The target was a plasmid stabilization protein from Streptomyces, possibly a single domain of it: MGRHTPRRARIVFYDVAQEQIEKMTEAERLRLDPVLAAVSRNPEIGVPSKHGAVREHRADGVRILYVPTALGTLVLVAYIETD

The starting design was a 91-residue minibinder: SKEIAELEKGVKYNGKSINQVENNKDDSPTGIMEKKFALIGAIADIALVLTGDINAVSVSDLKKMSLKDLLKTAKKYLKMLKAKLAAAKAQ

Here is the predicted structure of the unmutated complex.
Amino acid sequence: MGRHTPRRARIVFYDVAQEQIEKMTEAERLRLDPVLAAVSRNPEIGVPSKHGAVREHRADGVRILYVPTALGTLVLVAYIETD
Amino acid sequence: SKEIAELEKGVKYNGKSINQVENNKDDSPTGIMEKKFALIGAIADIALVLTGDINAVSVSDLKKMSLKDLLKTAKKYLKMLKAKLAAAKAQ
Repeated sequence: MGRHTPRRARIVFYDVAQEQIEKMTEAERLRLDPVLAAVSRNPEIGVPSKHGAVREHRADGVRILYVPTALGTLVLVAYIETD
Repeated sequence: SKEIAELEKGVKYNGKSINQVENNKDDSPTGIMEKKFALIGAIADIALVLTGDINAVSVSDLKKMSLKDLLKTAKKYLKMLKAKLAAAKAQ
């Protein structure tokens, strides 16, 4: 591939999050996509939990809990909540 | 070197994450869940760096492991990452 794309983390869904996505309406999916894109581009955007490994990002009525890897290569999405 | 700096960051942050889990005495269901997720993240991150293969570990298999076994596994991967860093510095 000769085109440069911005470096960003690959999103991996835990089974619970995958099941939640499968139940979403199209409108909810459209709101989820920019939230995932923001975390993929900047995995440190979310507010860290008490212990620092799990982060929370909320925008547009969508909340995700995720774990960024230290090198920014992966984001494990553990939980998704929509309003 | 950029490779060495990235390996050093990986050792530092994954080492910190693993130490935080090991020292965290929150045994509530939420606490255990957060510890397991942290360890799965560390294992997946290190395994990708070591092998270049995102499928080197199975997240679905890792989630079935006990917290104790995840901790042992994460420490094993961290030791391997430290060895890779040492080898890179020796070149």

The site combined a largely nonpolar surface of target strands, including V12, V67, L74, L76 and A78, with neighboring loops. One target loop carried Y14 and D15, another ran from S49 to V54, and a third from T69 to T73. The binder laid its second helix across this surface, with further contacts from its first and third helices and its loops. All structures here were modeled, and the binding effects estimated from them have not been tested in the laboratory. Each variant was built on the best design so far, called the working design, and compared with it.

## Variant 1: positions 59 and 63

Two mutations changed the binder's third helix: V to L at position 59 and K to E at position 63. Both old residues touched target Y14, and K63 formed a salt bridge with target D15.

The variant was predicted to bind far better and became the working design. L59 reached target V12, while E63 kept the Y14 contact and hydrogen-bonded to the D15 backbone, despite bringing two negative charges together. The longer leucine may have fitted the nonpolar strand better, but neither mutation was made alone.

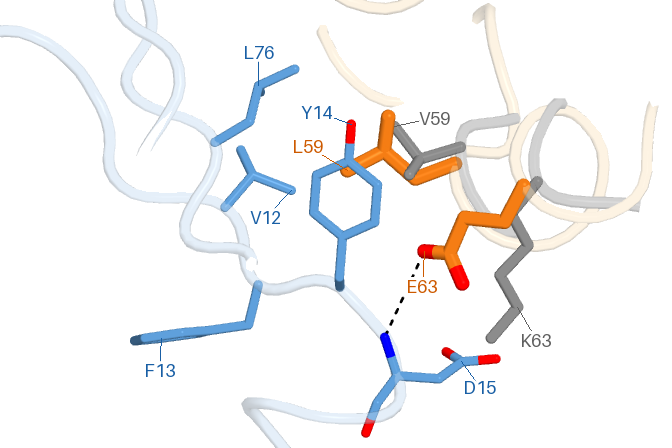
V to L at position 59 and K to E at position 63, with old side chains in gray, new ones in orange, and target V12, F13, Y14, D15 and L76 in blue. Throughout, dashed lines are the polar contacts of just the one model drawn; the text counts only contacts that most of the models share.

## Variant 2: positions 45 and 60

D to M at position 45 was paired with S to R at position 60. From the second helix, D45 hydrogen-bonded to target T69 and T73 and the backbone of A70 and L71. S60, in the third helix, hydrogen-bonded to target D15.

Predicted binding was far worse, and the binder could not be placed reliably. Methionine cannot reproduce a carboxylate's hydrogen bonds, a likely cause, although the arginine may have contributed.

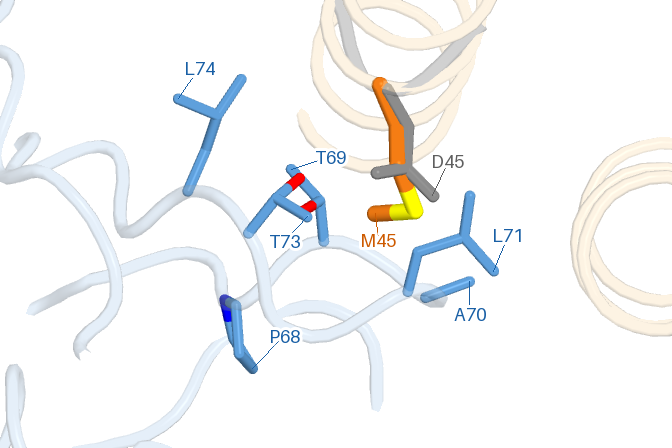
D to M at position 45, overlaid on the earlier design's pose, with target P68, T69, A70, L71, T73 and L74.

## Variant 3: positions 2 and 26

The mutations were K to E at position 2 and D to H at position 26. K2, in the first helix, had no consistent partner on the target, whereas the loop residue D26 hydrogen-bonded to target H51.

This pair was predicted to bind far worse. Neither new residue engaged the target consistently, and binder N24 also lost its hydrogen bond to H51. A loosened loop seemed the likelier explanation, though an effect at position 2 could not be excluded.

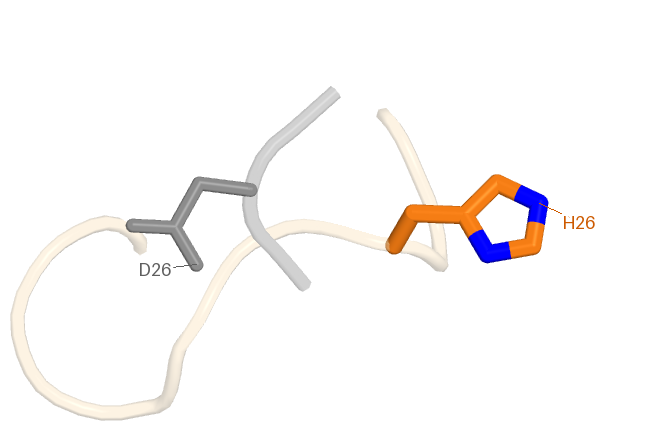
D to H at position 26, with the old binder overlaid on the new pose and no target residue near enough to draw.

## Variant 4: positions 40 and 54

I to Y at position 40 came with I to Q at position 54. I40, in the second helix, touched target Y14, and the loop residue I54 rested against target R10, V12 and L74.

The result was much worse predicted binding. Y40 still touched Y14, while Q54 hydrogen-bonded to R10 but gave up V12 and L74. The polar contact may have been a poor exchange for nonpolar packing, or the bulky tyrosine may have shared the blame.

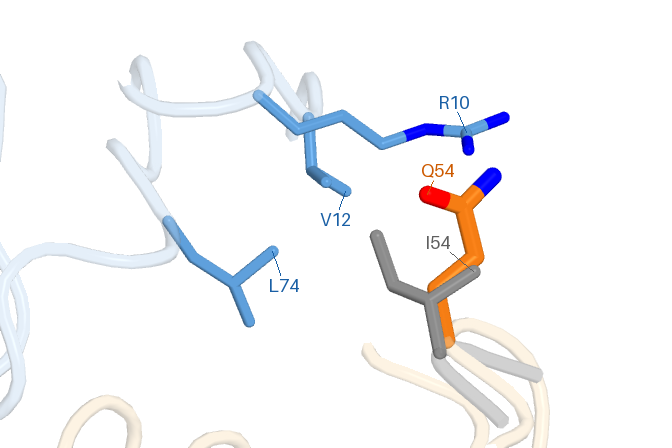
I to Q at position 54 beside target R10, V12 and L74.

## Variant 5: position 48

L to W at position 48 replaced a second-helix residue that lay against target L74.

The tryptophan variant was predicted to bind far worse. W48 touched target T73 instead of L74, suggesting that the large, rigid ring could not settle where leucine had fitted.

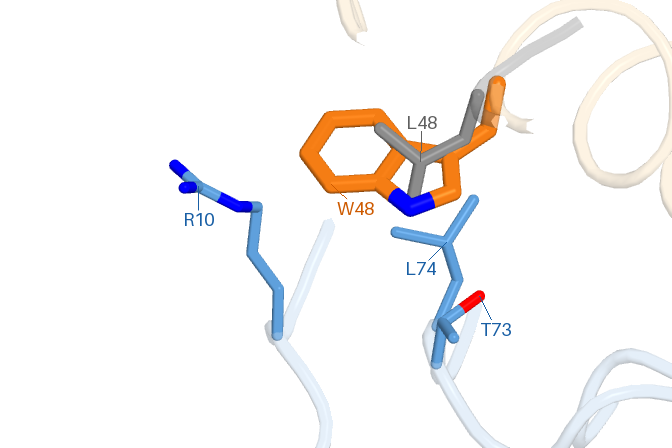
L to W at position 48 with target R10, T73 and L74.

## Variant 6: position 63

E to R at position 63 reversed the charge of a residue that touched target Y14 and hydrogen-bonded to the backbone of target D15.

It was predicted to bind worse. R63 kept the Y14 contact and formed a salt bridge with D15, so pairing opposite charges was not enough. Losing the backbone bond, or restraining a long, flexible side chain, may have outweighed the attraction.

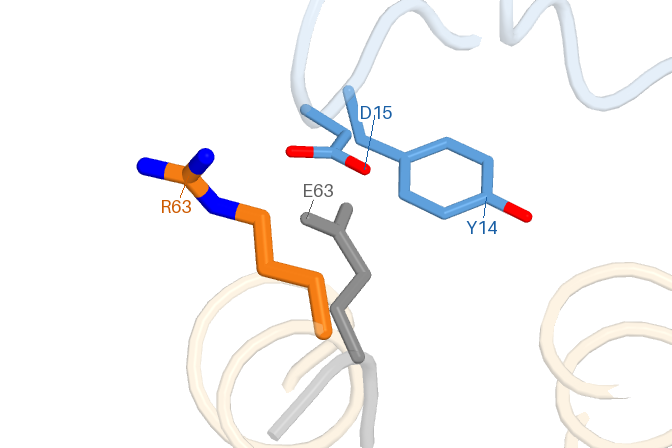
E to R at position 63 near target Y14 and D15.

## Variant 7: positions 37 and 54

This variant combined F to W at position 37 with I to D at position 54. F37, in the second helix, sat among target Y14, V54, V67 and A78, while binder I54 touched target R10, V12 and L74.

Together they made predicted binding worse. W37 gained a backbone hydrogen bond with Y14 but lost V67, and D54 formed a salt bridge with R10 but lost V12 and L74. The new polar bonds probably failed to repay the lost packing, though the cost could not be divided between the mutations.

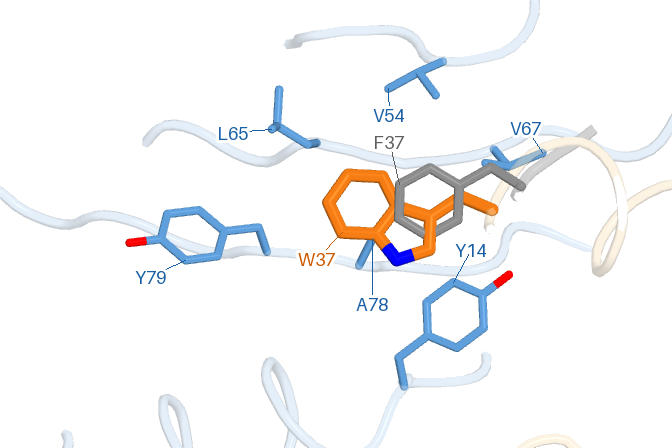
F to W at position 37 among target Y14, V54, L65, V67, A78 and Y79.

## Variant 8: position 26

D to L at position 26 put a nonpolar side chain in place of the loop aspartate that hydrogen-bonded to target H51.

The design was predicted to bind worse. L26 made no lasting contact with the target, and the bond between binder N24 and H51 disappeared again. This single mutation supported the idea that D26 helped hold the loop against H51.

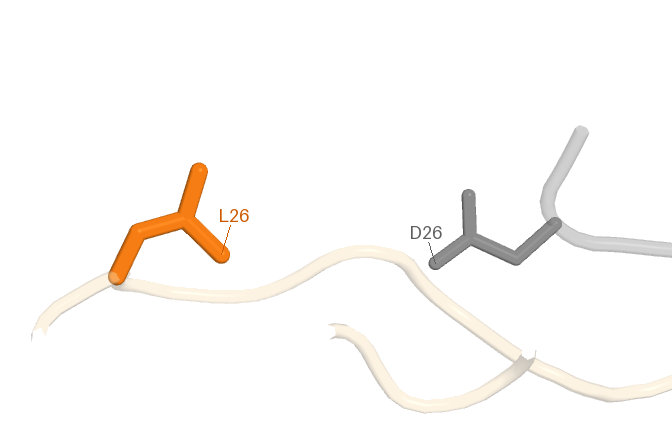
D to L at position 26, with the old binder overlaid on the new pose and no target residue within drawing range.

## Variant 9: positions 26 and 54

D to Q at position 26 accompanied I to R at position 54. D26 had hydrogen-bonded to target H51, and I54 had contacted target R10, V12 and L74.

Binding was predicted to be far worse. Q26 touched H51 without the hydrogen bond, while R54 left V12 and L74 and placed its positive charge beside that of R10. The missing bond, lost packing and repulsion could all have contributed.

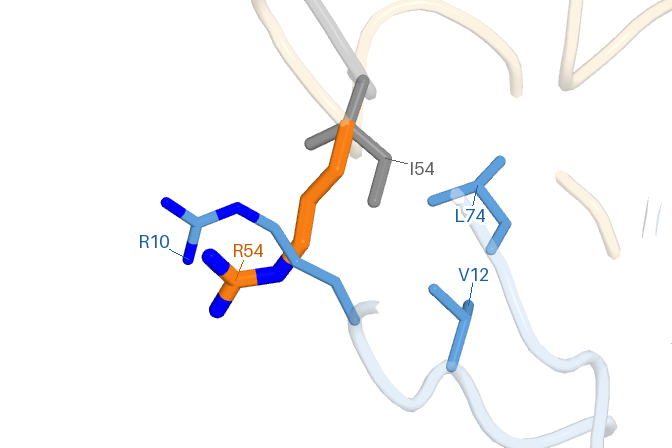
I to R at position 54 beside target R10, V12 and L74.

## Variant 10: position 13

In the first helix, Y to N at position 13 replaced a ring that only grazed target A70.

This variant was predicted to bind worse, even though N13 touched A70 and hydrogen-bonded to its backbone. The contacts did not explain the result. Asparagine's low preference for helices was one possible cause.

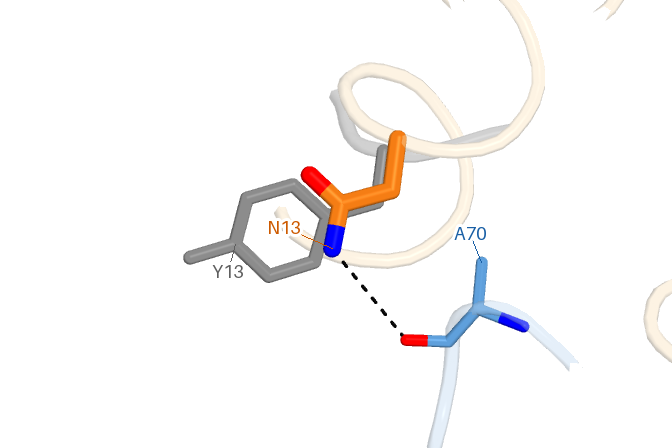
Y to N at position 13 next to target A70.

## Variant 11: positions 37 and 63

F to L at position 37 was combined with E to H at position 63. F37 contacted target Y14, V54, V67 and A78, and E63 lay against target Y14, close to D15.

Predicted to bind better, this variant became the working design. L37 lost A78 but kept the other contacts, and H63 touched only Y14. Removing the negative charge near D15 may have helped, although this comparison alone could not separate the mutations.

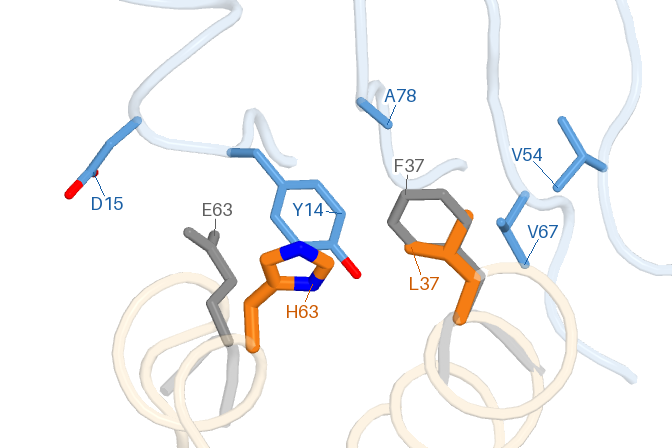
F to L at position 37 and E to H at position 63 with target Y14, D15, V54, V67 and A78.

## Variant 12: position 44

A to I at position 44 enlarged a second-helix residue that lightly brushed target L74 and L76.

The mutation made predicted binding far worse. I44 still only brushed those leucines, while binder L59 lost target V12 and L76, and binder H63 lost target Y14. The extra bulk may have wedged the third helix away from the target.

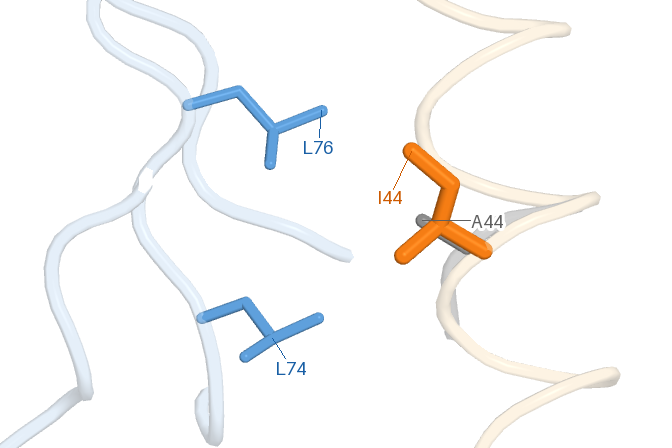
A to I at position 44 facing target L74 and L76.

## Variant 13: positions 14 and 45

The binder received N to Y at position 14 and D to E at position 45. N14, in the first helix, had slight contact with target A70 and L71, and D45 hydrogen-bonded into the same target loop.

The variant was predicted to bind about equally well and was not carried forward. The new tyrosine hydrogen-bonded to the A70 backbone. E45 preserved the aspartate's bonds and added others to the backbone of target G72 and T73. Elsewhere, binder E34 and I54 lost packing against target H51 and V12, respectively. The loop apparently tolerated a longer carboxylate, with gains and losses perhaps canceling.

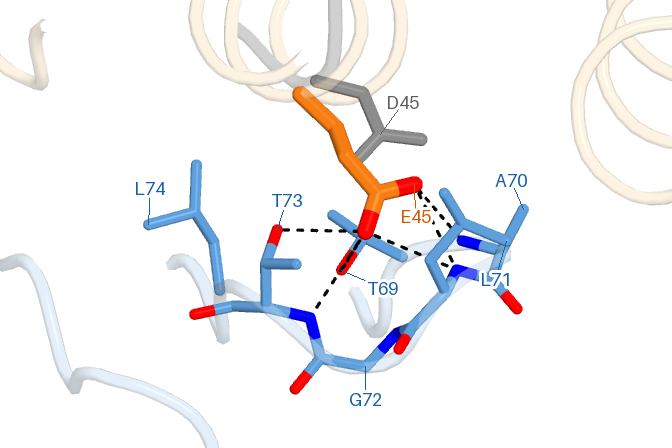
D to E at position 45 with target T69, A70, L71, G72, T73 and L74.

## Variant 14: positions 24 and 45

N to Y at position 24 was made alongside D to M at position 45. The loop residue N24 hydrogen-bonded to target H51, and D45 to target T69, A70, L71 and T73.

This combination was predicted to bind far worse, and no dependable arrangement of the complex emerged. As in variant 2, loss of the carboxylate was the main suspect, but a second mutation again clouded the reading.

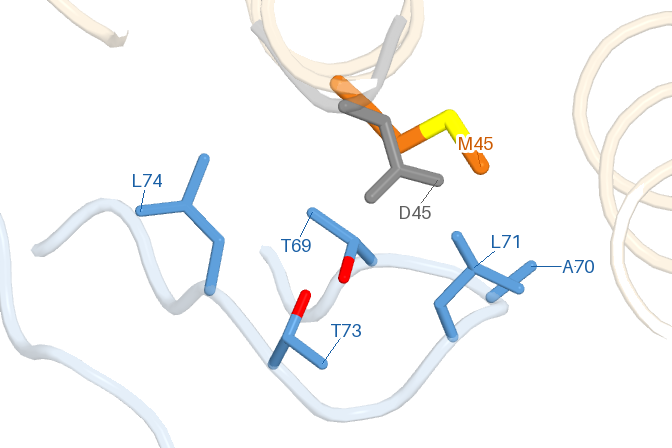
D to M at position 45 with target T69, A70, L71, T73 and L74.

## Variant 15: position 45

D to S at position 45 changed only the aspartate that bonded to the target loop from T69 to T73.

Serine too gave far worse predicted binding, leaving the binder's placement uncertain. Here the effect belonged to position 45 alone. A short, neutral hydroxyl presumably could not accept hydrogen bonds from as many directions as aspartate or glutamate.

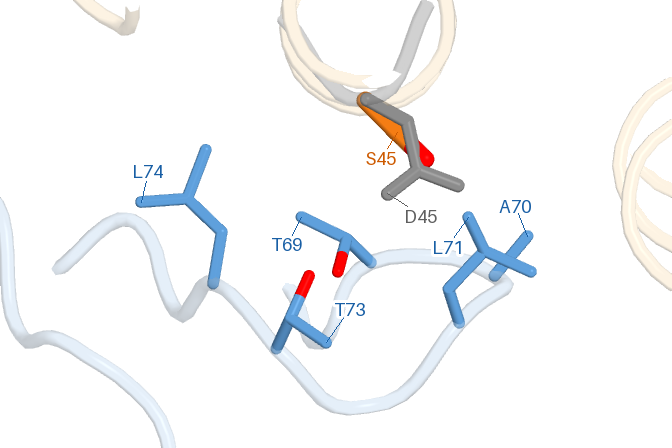
D to S at position 45 near target T69, A70, L71, T73 and L74.

## Variant 16: position 37

L to F at position 37 restored the starting residue in place of a leucine that touched target Y14, V54 and V67.

The variant was predicted to bind better and became the working design. F37 regained target A78, probably because its ring filled the patch more completely. Binder D26 gained a salt bridge with target K50, and binder E34 gained hydrogen bonds to the K50 and H51 backbone, although E34 left target V54 and binder N24 lost its bond to H51. The result also pointed to H63 as the source of the gain in variant 11.

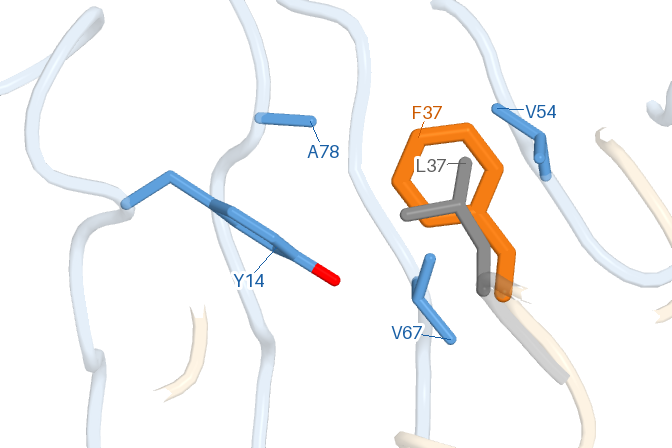
L to F at position 37 among target Y14, V54, V67 and A78.

## Variant 17: positions 44 and 63

A to M at position 44 was paired with H to F at position 63. A44 now rested against target L76, and H63 against target Y14.

Predicted binding became far worse. M44 touched target L74 instead, and F63 kept Y14, but the bonds just gained by binder D26 and E34 disappeared. Bulk at position 44 may again have shifted the binder, though a contribution from F63 remained possible.

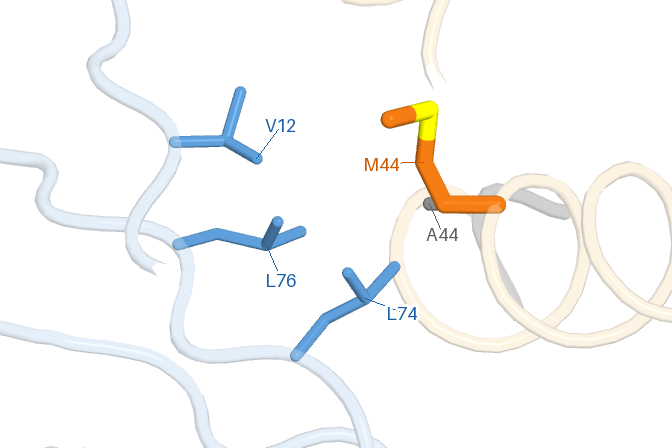
A to M at position 44 with target V12, L74 and L76.

## The final design and what the predictions favored

Variant 16 was the best overall and was predicted to bind far better than the start, with a confidently modeled interface. Its net mutations were V to L at position 59 and K to H at position 63.

Its sequence was: SKEIAELEKGVKYNGKSINQVENNKDDSPTGIMEKKFALIGAIADIALVLTGDINAVSLSDLHKMSLKDLLKTAKKYLKMLKAKLAAAKAQ

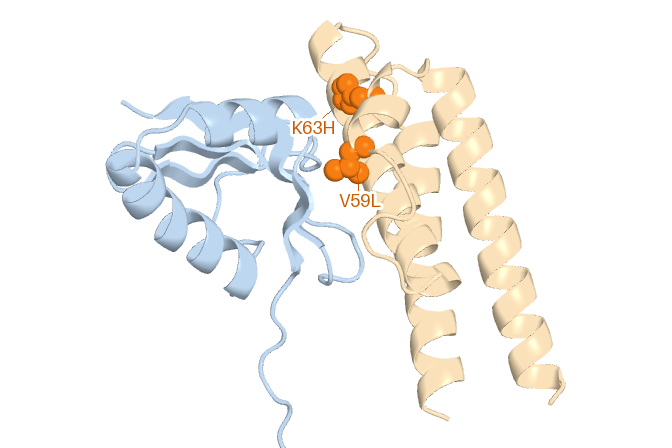
The final complex, with the target in pale blue, the binder in pale orange and the side chains that differ from the start as orange spheres.

Along the binder's second helix, the predictions favored a carboxylate at position 45 for the target's T69 to T73 loop, phenylalanine at 37 for target Y14, V54, V67 and A78, a small alanine at 44 and leucine at 48. Beyond that helix, they favored the aliphatic I54 and L59 against the nonpolar strands, and histidine at 63 beside target Y14. Aspartate was preferred at binder position 26, where it joined E34 in holding the target loop around H51.

The predictions argued against added bulk at positions 44 and 48, removal of the carboxylate at 26 or 45, and asparagine in place of binder Y13. Every variant with a polar or charged residue at 54 also fared worse, though each carried a second mutation. Overall, they favored preserving close nonpolar fit and the existing polar anchors over adding an isolated hydrogen bond or salt bridge.